# An antibody Fv at the surface of a DUF5133 protein

## The starting interface

The starting design was an antibody Fv modelled against a DUF5133 domain-containing protein. Structures and outcomes alike came from a predictive model, with nothing measured in the lab.

Target: MLGPDPKVVRQLLTRYATLRIAQAERHSPAAARELQDVSDTLCMMMGTPRVHDAIARGDALLARTRPATDRADGGSDLPLAV

Starting design: VH: QVQLQESGPGLVKPSETLSLTCTVSGFPVSGGLWHWVRQAPGKGLEWLGVIFRSELTYYNTPFTSRLTISVDTSKNQFSLKLSSVTAADTAVYYCARTVDGALEHWGQGTLVTVSS VL: EIVLTQSPDFQSVTPKEKVTITCRASQSVRDDLHWYQQKPDQSPKLLIKHASTLESGIPSRFSGSGSGTDFTLTINSLEAEDAATYYCQQVRSRPLTFGQGTKLEIK

Structure prediction before any mutation:
Amino acid sequence: MLGPDPKVVRQLLTRYATLRIAQAERHSPAAARELQDVSDTLCMMMGTPRVHDAIARGDALLARTRPATDRADGGSDLPLAV
Amino acid sequence: QVQLQESGPGLVKPSETLSLTCTVSGFPVSGGLWHWVRQAPGKGLEWLGVIFRSELTYYNTPFTSRLTISVDTSKNQFSLKLSSVTAADTAVYYCARTVDGALEHWGQGTLVTVSS
Amino acid sequence: EIVLTQSPDFQSVTPKEKVTITCRASQSVRDDLHWYQQKPDQSPKLLIKHASTLESGIPSRFSGSGSGTDFTLTINSLEAEDAATYYCQQVRSRPLTFGQGTKLEIK
């Protein structure tokens, strides 16, 4: 049916952000390869071939799956830029 | 450098299950996006499906009831099983990997013939 | 499902000539279209990504253009080694689909 698992989407978005920061600080061919593969994974899951669109769709999914009456886990479940 | 190699029986009887394995080197199969693509003799390329994160799959519509793609992380392999085969399933089968949205890495291909 | 229709199906070509192959999508794929070359008895080889980006290691005589529904692969000065079948592929939406192929042979 519909919808990737929100836990998986959050893990991928977090990993993407972590790798982007690491690459900005120091370029690593191994990290660049992983960043590309995380990007491709996000694109496949979110049904769009562009990572920025996939991030936006992932952020929207996380926002939709946390109703106001759901328990807060105390963290930043808000969509992350970049 | 990532390398892919298909293996499996070249002959399968009608109604049986076609089973192929793709051995991956140079990258952990638990990451990445791993595809099966086939090509009937003299025909074009047909996308069958993808597996990623070891267990998430998308299959091309005609194959949703017959196709299973799976991963064996201990052998760094991913596999295809296609059940209830007919002569229409005779093809060269390729495994492939996505990089930047495109299928950049391909195996050499293996011909599977479905015949009595 | 997005159908890709290539033209022509087959073309006999002379070396040094400019060759143009087209791919038409049944609905917009923006620039999410890739081109592959397949020589006889070989695996497909990625040539062009995202409609127009030449893959590393591919000769500069190959180029791609287009967006939306109409795309073109161009070989500016054909060489004998370019005799092959060419496929377009869209990745805009699942299922991923290929064109039917365009076969080039040397005259």

Binder residues are marked HC (heavy chain) or LC (light chain), and numbering is sequential along each chain.

The heavy chain lay over a target helix bearing D37, D40, T41, M44 and M45. HC L33, V50, F52 and Y58 surrounded target M44, while CDR-H3 met the two aspartates. Beyond the helix, LC D31 and D32 formed salt bridges with R50 in a target loop. Each mutant was compared with the reference, the best design up to that point.

## Around the methionines and the target loop

The swap LC R92E, in CDR-L3, was disfavored by the calculation. The arginine had sat near target R57, so reversing its charge might have relieved a repulsion. The mutant could not be placed reliably, however, and the contacts did not explain the loss.

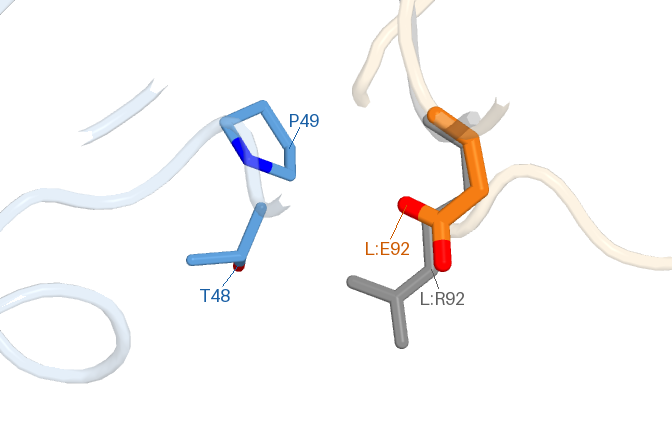
LC R92E is overlaid on the reference pose near target T48 and P49, with the old side chain gray, the new one orange and target residues blue. In every panel, a dashed line is a polar contact in that particular model; the discussion ignores those that don't recur across predictions.

The calculation also disfavored HC L56S in CDR-H2. Leucine had rested against target M45, and with serine the binding arrangement became uncertain. A small polar side chain probably covered the methionine poorly.

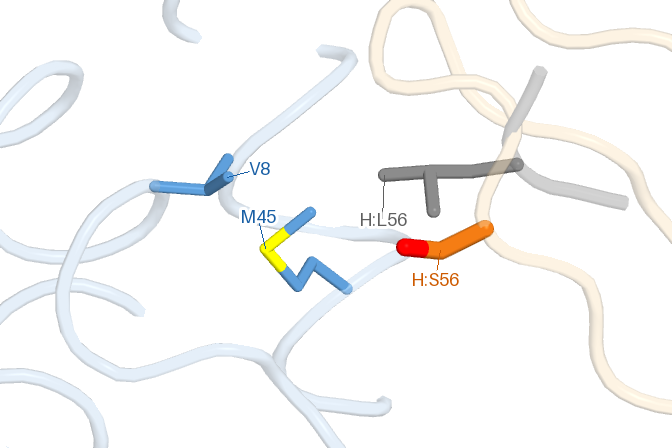
HC L56S is shown with target V8 and M45.

A mutant combining HC H35F, HC T98K and LC D32L was disfavored. In the reference, HC H35 in CDR-H1 had grazed target M44, HC T98 in CDR-H3 had lain against target D40, and LC D32 in CDR-L1 had contacted target P49 and paired with R50. No dependable complex emerged. Losing the salt bridge was a plausible cause, but this mutant could not separate the three swaps.

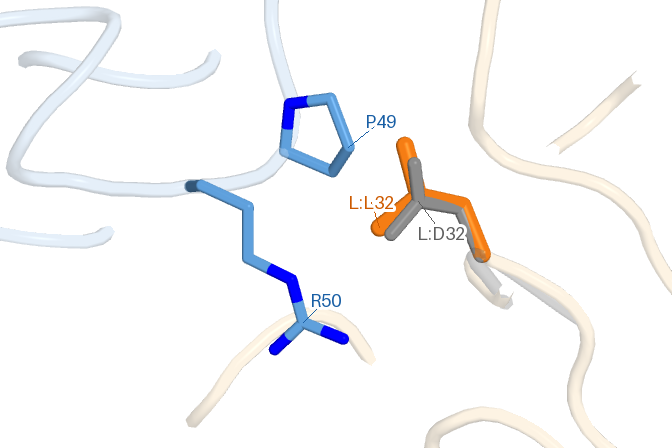
LC D32L is overlaid on the reference pose beside target P49 and R50.

## CDR-H3 and the light-chain loops

HC G101N, in CDR-H3, was strongly favored and became the reference. Glycine had offered a backbone hydrogen bond to target D40. Asparagine kept that bond, packed against target P49 and hydrogen-bonded to the proline's backbone. The gain probably came from one compact polar residue engaging both the helix and the loop.

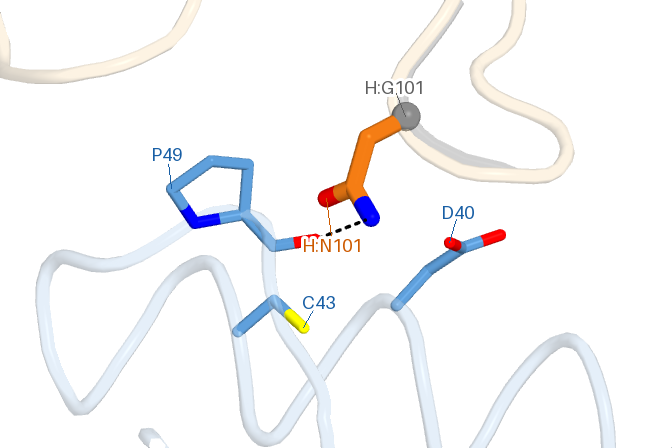
HC G101N is shown with target D40, C43 and P49.

Together, HC D100T, LC D31W and LC H50F were strongly disfavored. HC D100 had made a backbone hydrogen bond to target D40, and LC D31 a salt bridge to target R50, while LC H50 in CDR-L2 had no consistent contact. The mutant's position was unresolved. Removing two acidic groups or adding aromatic bulk could have contributed, but no swap was isolated.

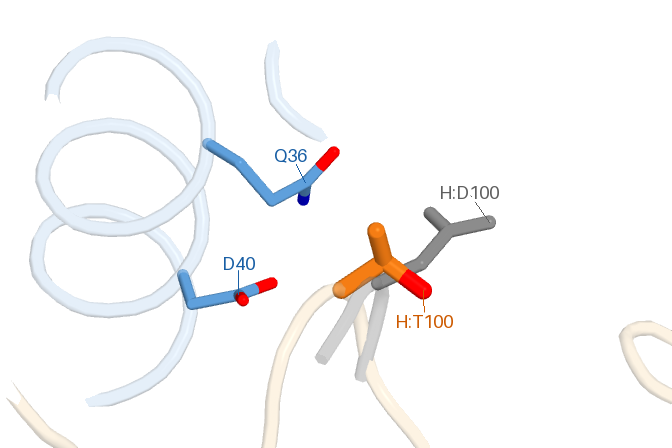
HC D100T is overlaid on the reference pose near target Q36 and D40.

The calculation strongly disfavored HC N101K. Asparagine had linked target D40 and P49, whereas lysine gave no trustworthy placement. Although a positive charge near D40 might seem attractive, the longer side chain probably fitted poorly where the amide had met the loop backbone.

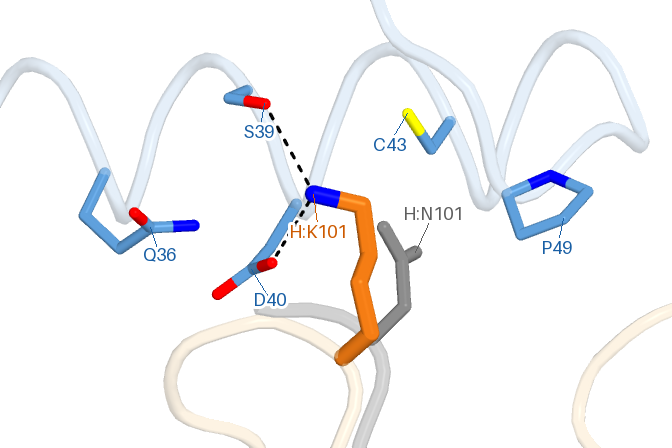
HC N101K is shown with target Q36, S39, D40, C43 and P49.

LC V29I, in CDR-L1, was favored and was carried forward alongside HC N101. Neither valine nor isoleucine touched the target consistently, and elsewhere HC F27 lost a contact with target R33. The contacts did not explain the gain, though the larger side chain may have steadied its own loop.

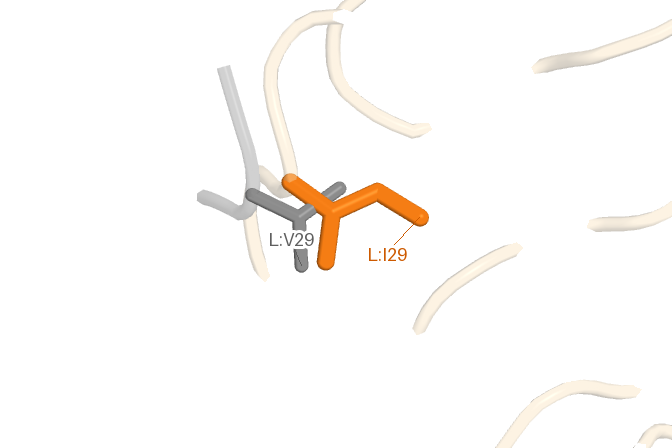
LC V29I is shown with no target residue close enough to draw.

## CDR-H1 against the helix

HC L33I was strongly disfavored by the calculation. Leucine had nestled among target D40, T41 and M44, and the isoleucine mutant had no clear binding arrangement. Because the two residues are alike in size and hydrophobicity, the result suggested a need for a particular shape, with branching next to the backbone poorly tolerated.

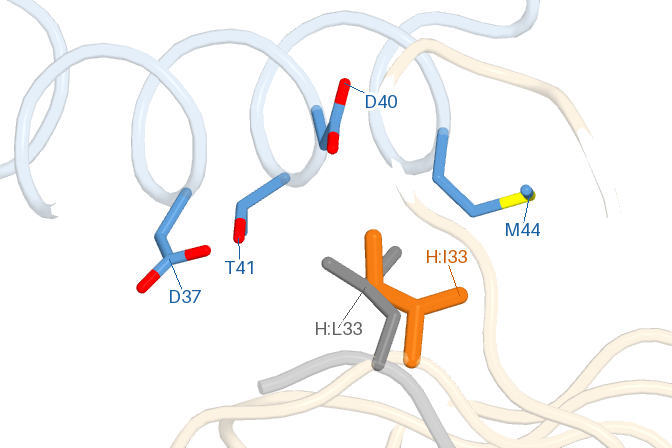
HC L33I is shown with target D37, D40, T41 and M44.

The calculation was indifferent to HC G31Y, and the reference stayed unchanged. Tyrosine, like glycine, only brushed target D37. That aspartate gained a backbone hydrogen bond from HC G32 but lost its packing with HC F27 and its salt bridge with HC R97, changes that may have cancelled out.

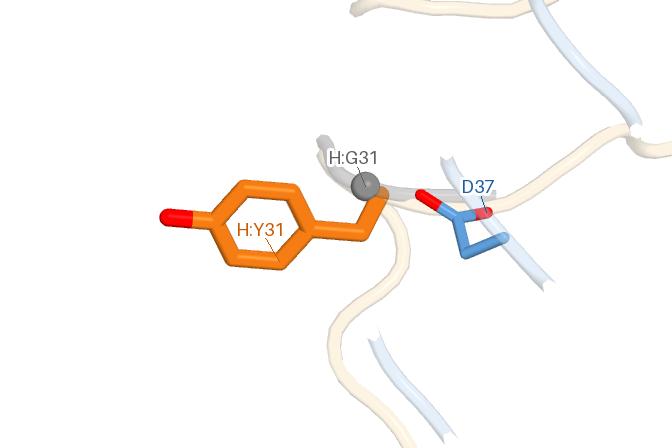
HC G31Y is shown beside target D37.

## CDR-L1 against the target loop

LC R30Y was neither favored nor disfavored, leaving the reference in place. The arginine had formed a salt bridge with target D53 while lying against the like-charged target R50. Tyrosine made only glancing contact with R50, so an attraction and a repulsion appeared to have gone together.

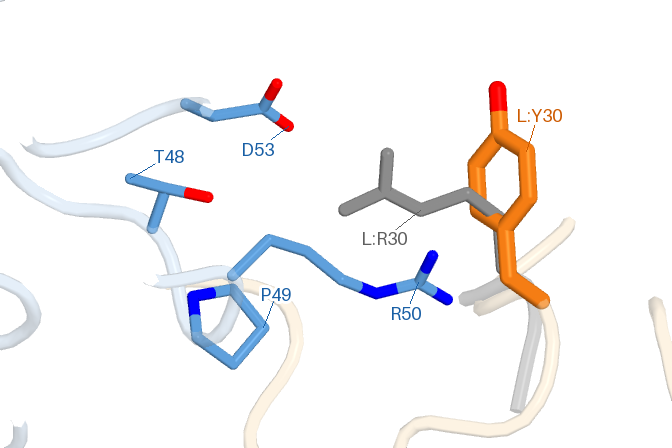
LC R30Y is shown with target T48, P49, R50 and D53.

On its own, LC D32L was strongly disfavored. Aspartate had packed against target P49 and paired with R50, and with leucine the complex could not be modelled confidently. Nonpolar bulk apparently could not replace the charge pair, which may also have contributed to the result of the earlier triple mutant containing this swap.

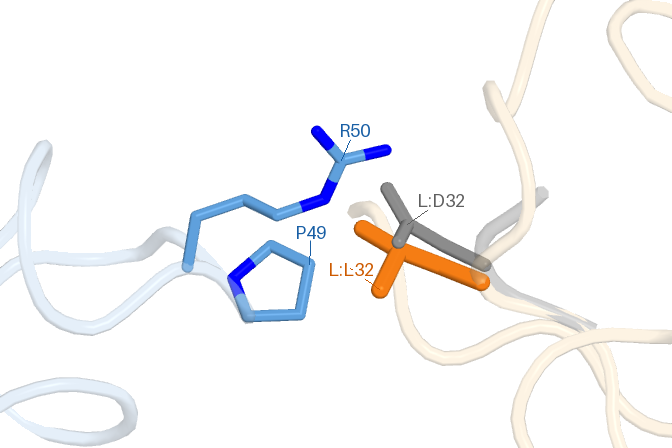
The single swap LC D32L is overlaid on the reference pose with target P49 and R50.

## The helical face and its margins

HC F52L, in CDR-H2, came out about level with the reference and did not replace it. Phenylalanine had covered target T41, M44 and M45, whereas leucine reached only M45. Neighbouring HC R53 also lost its contact with target V8 and its hydrogen bond to Q11. The aromatic ring therefore seemed dispensable, despite its wider reach.

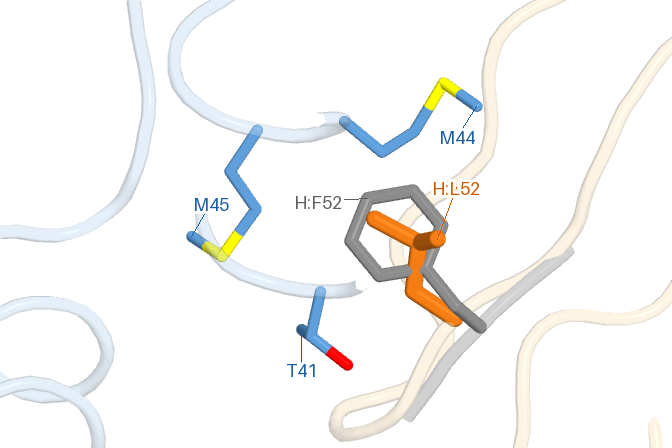
HC F52L is shown with target T41, M44 and M45.

The combination of HC G31Y, HC F52L and LC R30Y was favored by the calculation, and all three swaps entered the reference. HC L52 lay against both target methionines, while the tyrosines at HC 31 and LC 30 only skimmed target D37 and R50, respectively. Target D37 gained a backbone hydrogen bond from HC G32 and exchanged its salt bridge with HC R97 for one with HC R53, which gave up target Q11. LC R92 also came near the like-charged target R50. Each swap had been neutral alone, so the benefit appeared to be joint, perhaps arising from the rearrangement around D37.

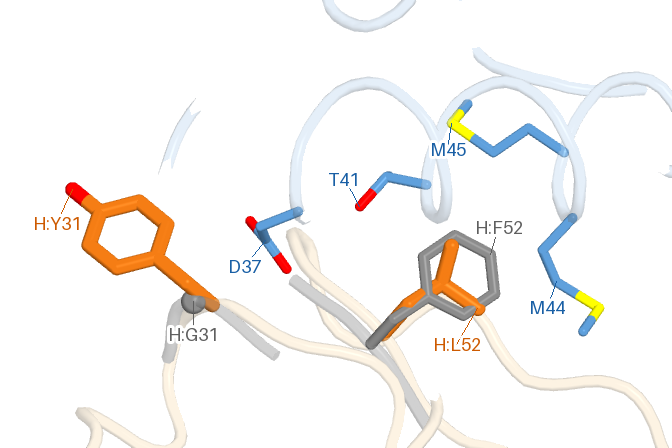
HC F52L and HC G31Y are shown with target D37, T41, M44 and M45.

The calculation strongly disfavored HC L33H. Leucine's packing against target D40, T41 and M44 gave way to an unreliable model of the complex. A flat, polar ring presumably matched this site poorly, consistent with the shape requirement suggested by isoleucine.

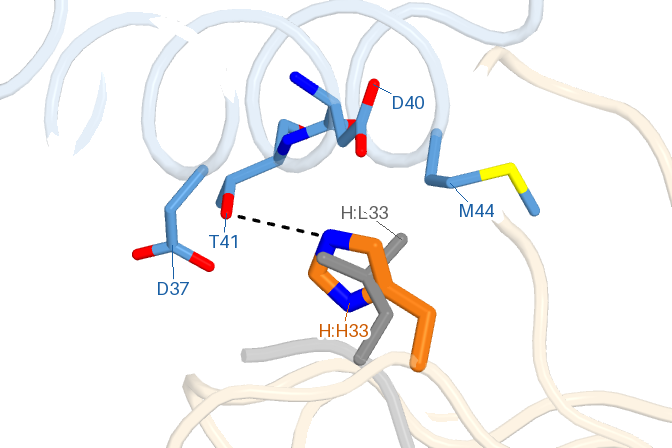
HC L33H is shown with target D37, D40, T41 and M44.

HC R53W, in CDR-H2, was strongly disfavored as well. Tryptophan preserved the arginine's packing against target L12 and T41 but could not form its salt bridge with D37, and HC G32 lost its hydrogen bond there. HC R97 paired with D37 again and HC L52 reached T41, yet these contacts did not compensate. The charge at HC 53 probably supplied something that packing alone could not.

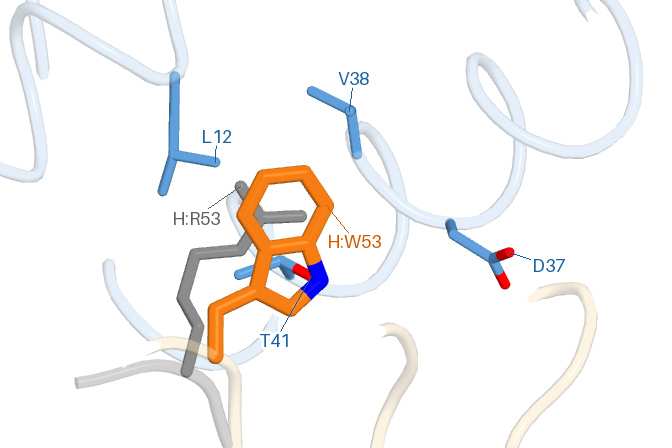
HC R53W is shown with target L12, D37, V38 and T41.

## The whole interface

The best design carried HC G31Y, F52L and G101N with LC V29I and R30Y. It was strongly favored over the starting design, and its interface was predicted with confidence.

Final design: VH: QVQLQESGPGLVKPSETLSLTCTVSGFPVSYGLWHWVRQAPGKGLEWLGVILRSELTYYNTPFTSRLTISVDTSKNQFSLKLSSVTAADTAVYYCARTVDNALEHWGQGTLVTVSS VL: EIVLTQSPDFQSVTPKEKVTITCRASQSIYDDLHWYQQKPDQSPKLLIKHASTLESGIPSRFSGSGSGTDFTLTINSLEAEDAATYYCQQVRSRPLTFGQGTKLEIK

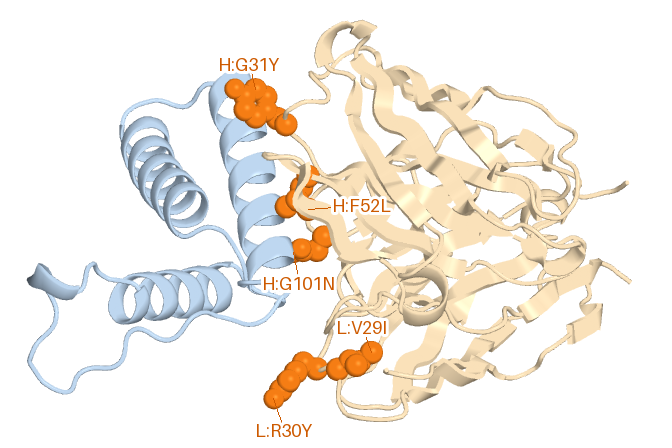
The final complex is shown with the target pale blue, the binder pale orange and the side chains that differ from the start as orange spheres.

The predictions favored a hydrophobic cover over target M44 and M45, with leucine at HC 33 and HC 56. HC 52 accepted leucine or phenylalanine, and HC V50 and Y58 completed the patch but were not varied. Polar contacts flanked it: HC R53 paired with target D37, HC N101 linked target D40 to P49, and LC D31 and D32 met target R50, with the clearer evidence for D32. Away from direct contact, isoleucine was preferred at LC 29, while tyrosines at HC 31 and LC 30 were favored only together with HC L52.

The swaps to avoid, by these predictions, were isoleucine or histidine at HC 33, serine at HC 56, lysine at HC 101, and hydrophobic replacements for the charges at HC 53 and LC 32. Nearby opposite charge was not a sufficient guide, since both LC R92E and HC N101K offered it and were disfavored.